Designing a minibinder against thermonuclease

The target was thermonuclease, a bacterial enzyme that cleaves nucleic acids, here from the Terrabacteria group and possibly a single domain. Its site consisted mostly of loops, which mixed acidic and basic side chains around a tyrosine, together with part of a helix.

Target sequence: MKYVGPSYKPNNQPFCIDDLPMGGFVKVTFLKIVDGDTAHFLLDGKDVTVRFLVINTPEIHPVVKPYANEAKNYTNQVLSKAKTIYLQSDKNDSLYDDTQSHRLLAWIWADYKLLNYQLVEKGYASVRYVNSEKLSYLDDLYKAQDIAIAKKRGIHNKKDDGKEAA

Starting binder, 87 residues: GLNVRDYIDSQDPNNPELIALYEKYQKVAKKTLKKLSKKTKKKLLRMPKKKFIKFAKKLGLDKLGVDLNQLFFVMQEVAYYDKDIQQ

Co-folded model of the target and the binder:
């Protein structure tokens, strides 16, 4: 499996929204999976729910959509095997979403590879909910999505189920 | 207050108040899409929220009793499944 997405070797910096070109980074520990685009991490001794920035994986509830379990399993495997995990905020979006769960919004770096990119390139996620065109890896995500569409990967494989794909 | 995103992201998928809120926004989004050209519909999928809000105001959608920030998320959902876009 060849990763061709963005690479970054962060140092441990304050996790914040302002003034940093790429936002802040914080090292975390993976606790448990929720679905393909949401997981729990231990951040500074606290269990936090993180929603991965600007991607959407197929929903498991109330009805399991095509590739929902595949996306979840992929995210779980990547995060479980990773030796290092960093969350990165983006100054061009809020730190938290405005949902009742009050989830952290972040780029997810597993062993210095962008999980957001990997999910999109494999066709397990679509690019959605873009707040600003200035988001740090937005162009990389659109390139990943174009690859997944061109190769009919995952949710872009209309022969499997074009009506219900996320 | 209620946020339509809690429904879209399946955080509270069986809440009847969220379902009703989503359906209200979905009706606005679907009616709007029917009035748009295929080219414009395709632009919606990659339109950032800030540009969407300006576009929506030009269409008068801010006057329909909906929050444009919430409408953005519903529009992204409805546009993703639109037949003209998926062709």
């Amino acid at each position: 499996m060849k990763y061709v997405g963005p690479s970054y070797k962060p140092n441990n910096q304050p996790f914040c929204i302002d003034d940093l070109p790429m936002g802040g980074f914080v090292k975390v520990t993976f606790l448990k999976i929720v679905d393909g685009d949401t997981a729990h991490f231990l951040l500074d001794g606290k269990d936090v729910t993180v929603r991965f920035l600007v991607i959407n994986t197929p929903e498991i509830h109330p009805v399991v959509k095509p590739y929902a379990n595949e996306a979840k399993n992929y995210t779980n495997q990547v995060l479980s095997k990773a030796k290092t995990i960093y969350l990165q905020s983006d100054k061009n979006d809020s730190l938290y979403d405005d949902t009742q769960s009050h989830r952290l919004l972040a780029w997810i770096w597993a062993d210095y590879k962008l999980l957001n990119y990997q999910l999109v390139e494999k066709g397990y996620a679509s690019v959605r909910y873009v707040n600003s065109e200035k988001l740090s890896y937005l162009d990389d995500l659109y390139k990943a999505q174009d690859i997944a569409i061109a190769k009919k990967r995952g949710i872009h494989n209309k022969k499997d189920d074009g009506k219900e794909a996320a | 207050g209620l946020n339509v995103r809690d429904y879209i992201d399946s955080q509270d998928p069986n809440n009847p108040e969220l379902i009703a809120l989503y359906e209200k926004y979905q009706k606005v989004a679907k009616k709007t899409l029917k009035k748009l050209s295929k080219k414009t519909k395709k632009k919606l999928l990659r339109m950032p929220k800030k540009k969407f809000i300006k576009f929506a105001k030009k269409l008068g959608l801010d006057k329909l009793g909906v929050d444009l920030n919430q409408l953005f998320f519903v529009m992204q959902e409805v546009a993703y499944y639109d037949k003209d876009i998926q062709q």

All structures and binding effects described here were computed, not measured. Each trial made replacements in the best design so far, called the reference, and was compared with it.

Trial 1 made Pro48Ser/Phe73Tyr/Gln87Glu in the starting binder. Loop residue Pro48 lay against target Ser132 and Glu133, Phe73 in helix 5 rested on target Tyr129, and Gln87 had no lasting partner. Predicted affinity rose, and the variant became the reference. Ser48 kept the same neighbours, and Glu87 made a backbone hydrogen bond to target Lys158. Tyr73 stayed on target Tyr129 while hydrogen bonding to Asp98. Adding a hydroxyl without giving up the ring plausibly helped, although its effect was not isolated.

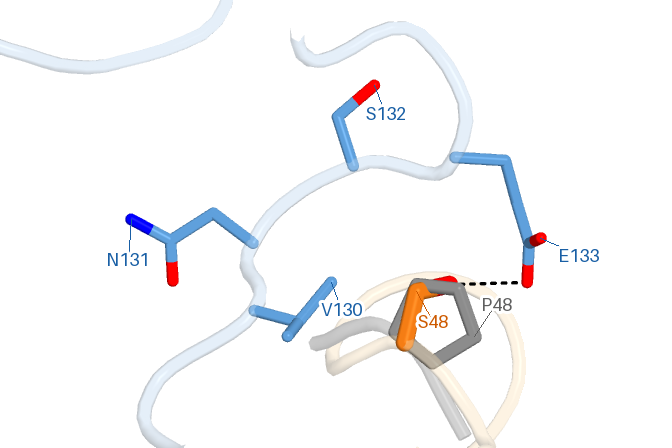
Pro48Ser near target Ser132 and Glu133, with the old side chain gray, the new one orange and target residues blue. Throughout, dashed lines are the polar contacts of just the one model drawn; some don't hold up in repeat predictions, and the text doesn't count them.

Trial 2 introduced Asp9Glu/Ala79Val. In helix 1, Asp9 formed salt bridges with target Arg51 and Arg103, close to the acidic Asp37, Glu59 and Asp97; Ala79 in helix 5 had no steady contact. The variant came out ahead in the prediction and was carried forward. Glu9 kept both bridges, reached target Tyr129 and no longer sat close to Asp97, while Val79 remained unengaged. The extra methylene probably placed the carboxylate better among these mixed charges.

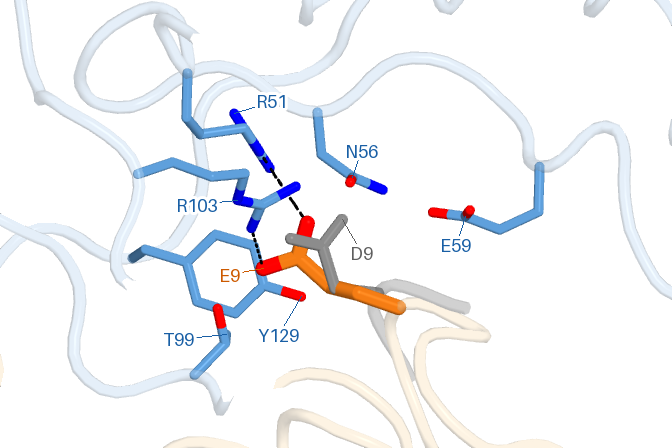
Asp9Glu among target Arg51, Glu59, Arg103 and Tyr129.

Trial 3 tested Arg5Leu/Ser10Gly. Arg5 in helix 1 paired with target Asp98 and lay across Thr99 and Tyr129, though near the positive Arg51 and Arg103. Loop residue Ser10 hydrogen bonded to the backbone of target His61. Predicted binding was weaker. Leu5 preserved the packing but could not form the salt bridge, Gly10 lost contact, and binder Asn3 lost its hydrogen bonds to target Asp98. These losses apparently outweighed any relief of charge repulsion.

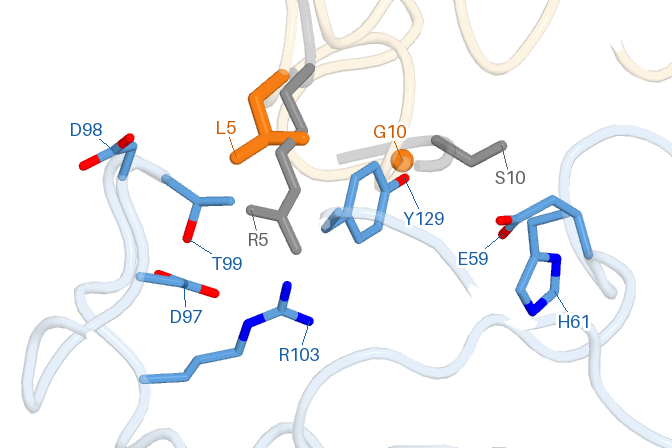
Arg5Leu/Ser10Gly with target His61, Asp98, Thr99 and Tyr129.

Trial 4 placed Arg5Tyr/Asp6Tyr/Ile8Lys in helix 1. Arg5 bridged to target Asp98, Asp6 touched target Thr99 and bonded to the Gln100 backbone, and Ile8 grazed target Glu59 and Tyr129. The result was a far poorer predicted binder. Tyr5 hydrogen bonded to target Arg103, but the Asp98 bridge was gone, Tyr6 lost target Gln100, and Lys8 brought positive charge near target Arg128. Both lost polar contacts and new repulsion may have contributed.

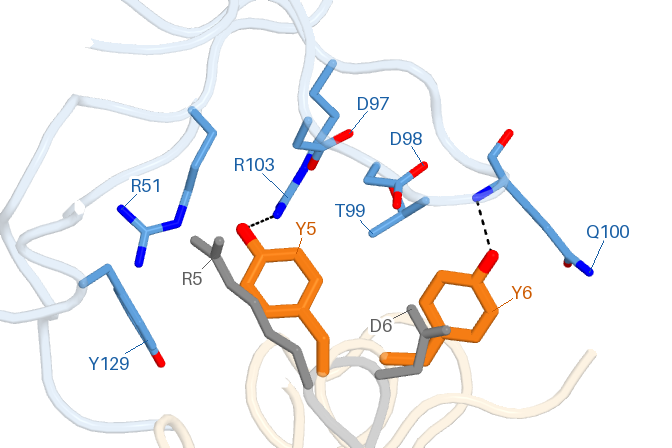
Arg5Tyr/Asp6Tyr beside target Asp98, Thr99, Gln100 and Arg103.

Trial 5, Arg5Leu/Glu9Asp/Ser48Pro, included two returns to starting residues. Arg5 paired with target Asp98, Glu9 with target Arg51 and Arg103, and Ser48 touched target Ser132. This design was inferior by the score. Pro48 packed more broadly, but Asp9, though still bridged, fell short of target Tyr129, and Leu5 again lacked a salt bridge. Two setbacks with leucine suggested that packing alone did not suffice at position 5.

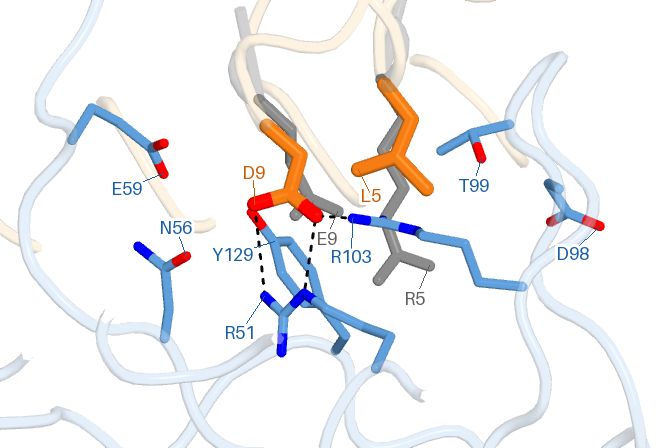
Arg5Leu/Glu9Asp with target Arg51, Asp98, Arg103 and Tyr129.

Trial 6 made Arg5Lys/Ser48Asp/Phe72Met. Arg5 contacted target Asp98, Thr99 and Tyr129, Ser48 met target Ser132, and Phe72 in helix 5 brushed target Tyr129 and Val130. Predicted affinity fell. Lys5 bridged to both target Asp97 and Asp98, while Met72 only skimmed target Val130. Asp48 bonded to the backbone of target Glu133 but set one acid beside another. That repulsion, or binder Gln11 losing target Gln100, may have outweighed the added bridge.

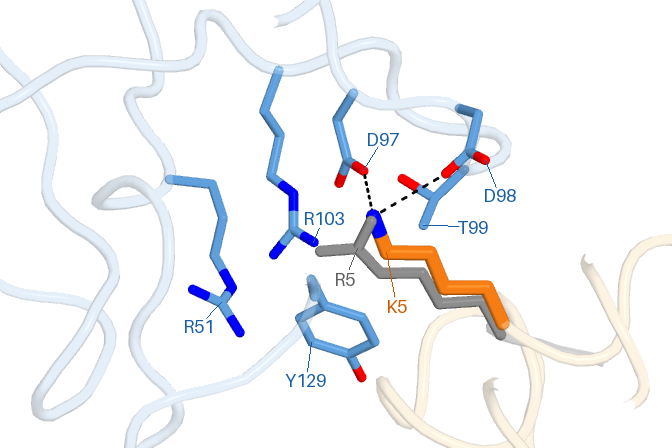
Arg5Lys near target Asp97, Asp98, Thr99 and Tyr129.

Trial 7 tried Arg46Lys/Lys49Arg/Lys51Val. Arg46 in helix 3 lay on target Tyr142 and paired with Asp146. In helix 4, Lys49 bonded to the target's Val130 backbone and Asn131, and Lys51 bridged to target Glu133. The variant came out far behind in the prediction. It could not be placed reliably on the target, so its contacts were unknown. Valine could not have kept the Glu133 bridge, but any of the three replacements might have been responsible.

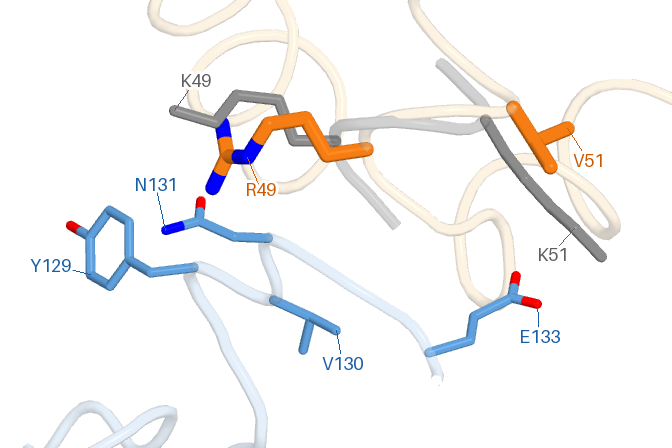
Lys49Arg/Lys51Val laid onto the reference pose, near target Val130, Asn131 and Glu133.

Trial 8 combined Glu9Ser/Gln11Gly/Lys51Arg. Glu9 held target Arg51 and Arg103, loop residue Gln11 bonded to target Gln100 and Ser101, and Lys51 paired with target Glu133. Predicted binding was much weaker. Ser9 made only glancing contacts, Gly11 had no steady ones, and the binder's new Arg51 scarcely met target Glu133. The loss of salt bridges in two separate patches was a likely cause.

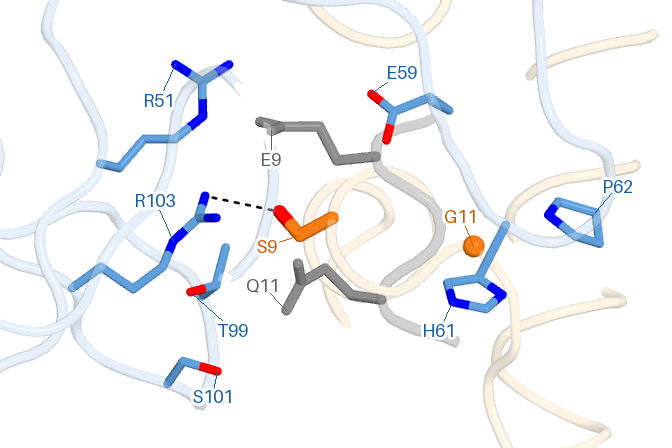
Glu9Ser/Gln11Gly with target Arg51, Ser101 and Arg103.

Trial 9 introduced Asn3Glu/Glu77Asp. Asn3, in the opening loop, hydrogen bonded to both the backbone and side chain of target Asp98, and Glu77 in helix 5 lightly touched target Arg128. The variant was a poorer predicted binder. Asp77 gained a salt bridge to target Arg128, whereas Glu3 lost the hydrogen bonds and faced target Asp98 with a like charge. Position 3 therefore seemed the likelier source of the decline.

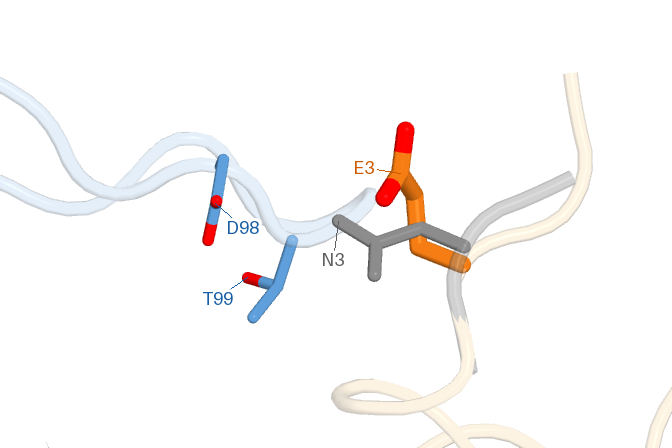
Asn3Glu beside target Asp98 and Thr99.

Trial 10 tested Gln11Leu/Ala20Lys/Tyr80Phe. Gln11 bonded to target Gln100 and Ser101, Ala20 in helix 2 had no steady partner, and Tyr80 in helix 5 grazed target Ile155. The design was superior by the score and became the reference. Leu11 traded hydrogen bonds for packing against target Thr99 and Arg103, Lys20 stayed unengaged, and Phe80 made only faint contacts. Elsewhere, binder Phe72 settled on target Tyr129 and binder Glu77 bridged to target Arg128. Leucine may have suited the nonpolar parts of threonine and arginine, though no variant tested it alone.

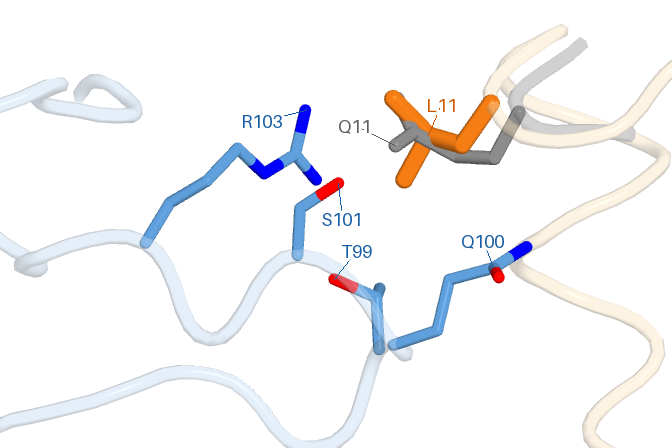
Gln11Leu with target Thr99, Gln100, Ser101 and Arg103.

Trial 11 made Arg5Gln/Ile8Trp. Arg5 still held target Asp98, Thr99 and Tyr129, while Ile8 brushed target Glu59 and Tyr129. Predicted affinity fell sharply. Trp8 packed against target Glu59 and hydrogen bonded to it, but Gln5 hardly reached target Thr99. Binder Glu9, Leu11 and Tyr73 each lost a contact too, suggesting that the replacements disturbed the seating of the whole patch.

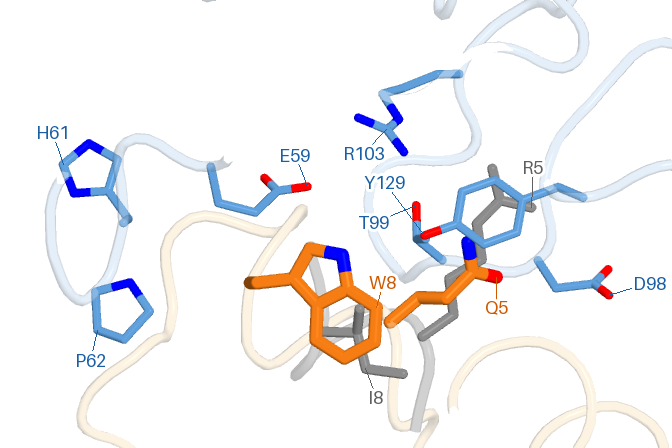
Arg5Gln/Ile8Trp near target Glu59, Asp98, Thr99 and Tyr129.

Trial 12 placed Phe72Asn/Tyr73His/Gln76Ile in helix 5. Both old rings lay on target Tyr129, Tyr73 bonded to target Asp98, and Gln76 touched target Arg128 and bonded to the Tyr129 backbone. The variant was far inferior by the score, and no dependable bound arrangement emerged. With no contacts to inspect, lost aromatic packing and hydrogen bonding around target Tyr129 remained only a plausible explanation.

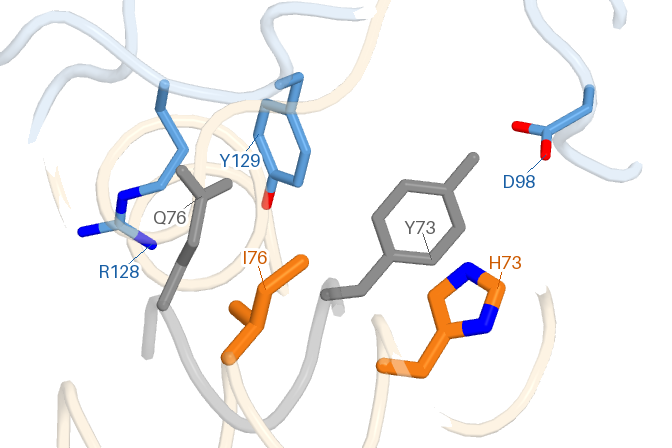
Tyr73His/Gln76Ile laid onto the reference pose, with target Asp98, Arg128 and Tyr129.

Trial 13 combined Asn3Ser/Arg46Lys. Asn3 bonded to target Asp98, and Arg46 engaged target Tyr142 and Asp146. Predicted binding was much weaker. Ser3 scarcely reached target Asp98, and binder Arg5 lost its bridge to that residue. Lys46 kept target Tyr142 but lost Asp146. Conserving charge had not conserved the salt bridge, perhaps because lysine lacks the reach and broad guanidinium group of arginine. The costs of the two replacements could not be separated.

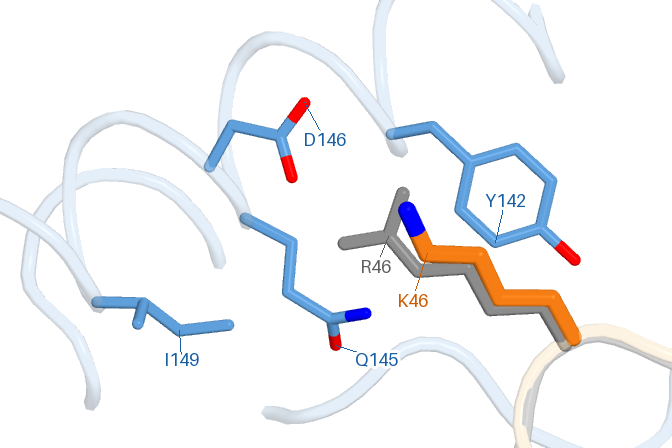
Arg46Lys beside target Tyr142 and Asp146.

Trial 14 tried Ser10Gly/Asn14Asp/Glu77Asp. Ser10 bonded to the backbone of target His61, loop residue Asn14 had no lasting contact, and Glu77 paired with target Arg128. Predicted affinity was about unchanged, and the reference stayed. Gly10 gave up the hydrogen bond, Asp14 remained unengaged, and Asp77 kept the bridge. This tolerance suggested that Arg5Leu and Asn3Glu had caused the declines in trials 3 and 9, although the reference had since changed.

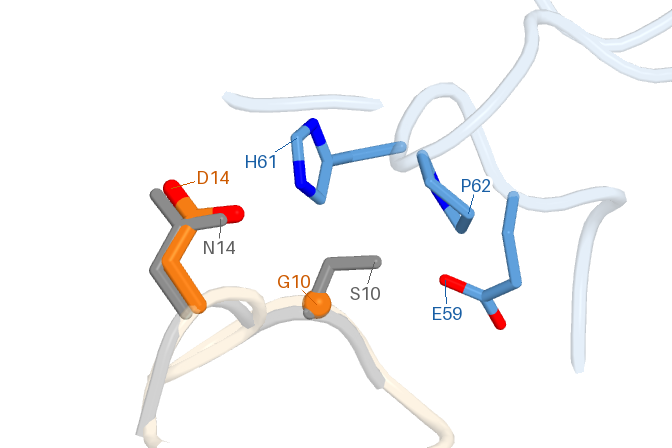
Ser10Gly/Asn14Asp with target Glu59, His61 and Pro62.

Trial 15 introduced Arg5Val/Asp6Leu/Ser48Ile. Arg5 bridged to target Asp98, Asp6 bonded to the backbone of target Gln100, and Ser48 rested on target Glu133. The design came out far behind in the prediction. Its placement was too uncertain to assign contacts. Hydrocarbon side chains cannot supply salt bridges or hydrogen bonds, so these probably matched the polar loops poorly.

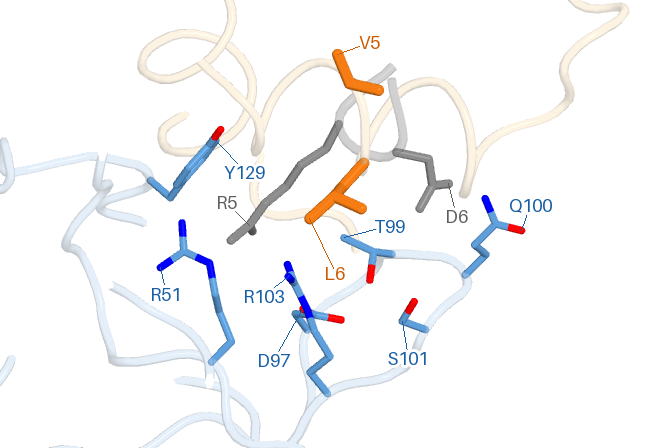
Arg5Val/Asp6Leu laid onto the reference pose, near target Thr99, Gln100 and Tyr129.

Trial 16 tested Ser10Gly/Lys58Ser/Glu77Asp. Ser10 contacted target His61, Lys58 in helix 4 had no steady partner, and Glu77 bridged to target Arg128. The variant came out roughly level in the prediction and was not adopted. Gly10 only brushed the target, Ser58 stayed unengaged, and Asp77 retained the bridge. Again the His61 hydrogen bond appeared dispensable, and either acid seemed to serve at position 77.

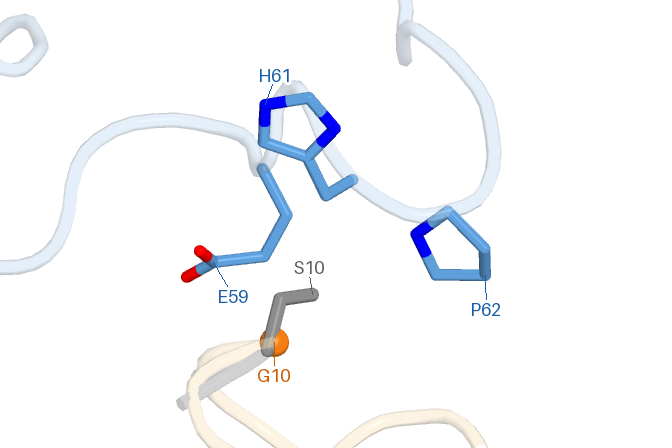
Ser10Gly near target Glu59, His61 and Pro62.

The best design overall came from trial 10 and carried Asp9Glu/Gln11Leu/Ala20Lys/Pro48Ser/Phe73Tyr/Ala79Val/Tyr80Phe/Gln87Glu. It was a far better predicted binder than the start, with a confidently modelled interface.

Final sequence: GLNVRDYIESLDPNNPELIKLYEKYQKVAKKTLKKLSKKTKKKLLRMSKKKFIKFAKKLGLDKLGVDLNQLFYVMQEVVFYDKDIQE

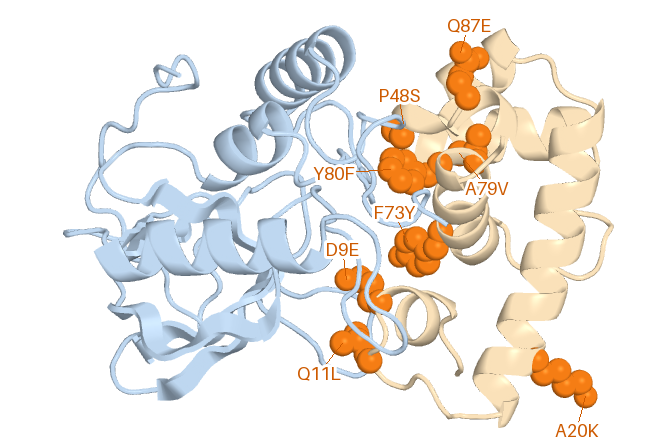
The final complex, with the target pale blue, the binder pale orange and side chains that differ from the start as orange spheres.

The predictions favored a binder that surrounded target Asp98 and Tyr129 and matched the charges nearby, although grouped replacements left each position's role an inference. Target Asp98 was best served by a neutral amide at binder position 3, arginine at 5 and tyrosine at 73. Binder Phe72 and Tyr73 supplied rings against target Tyr129, and binder Gln76 bonded to its backbone. The preferred binder also had Asp6 for target Gln100, Glu9 for target Arg51 and Arg103, and Leu11 against target Thr99 and Arg103. In the second patch, it used Arg46 for target Tyr142 and Asp146, Lys49 along target Val130 and Asn131, and Lys51 for target Glu133.

The predictions tolerated glycine at binder position 10 and either acid at 77. They disfavored designs that put acids at 3 or 48 beside target carboxylates, replaced Arg5, put bulky residues at 6, stripped the charge from 9, or replaced the helix 5 residues around target Tyr129. Even exchanges between arginine and lysine at the interface appeared only in poorer predicted binders, suggesting that side-chain geometry mattered along with charge.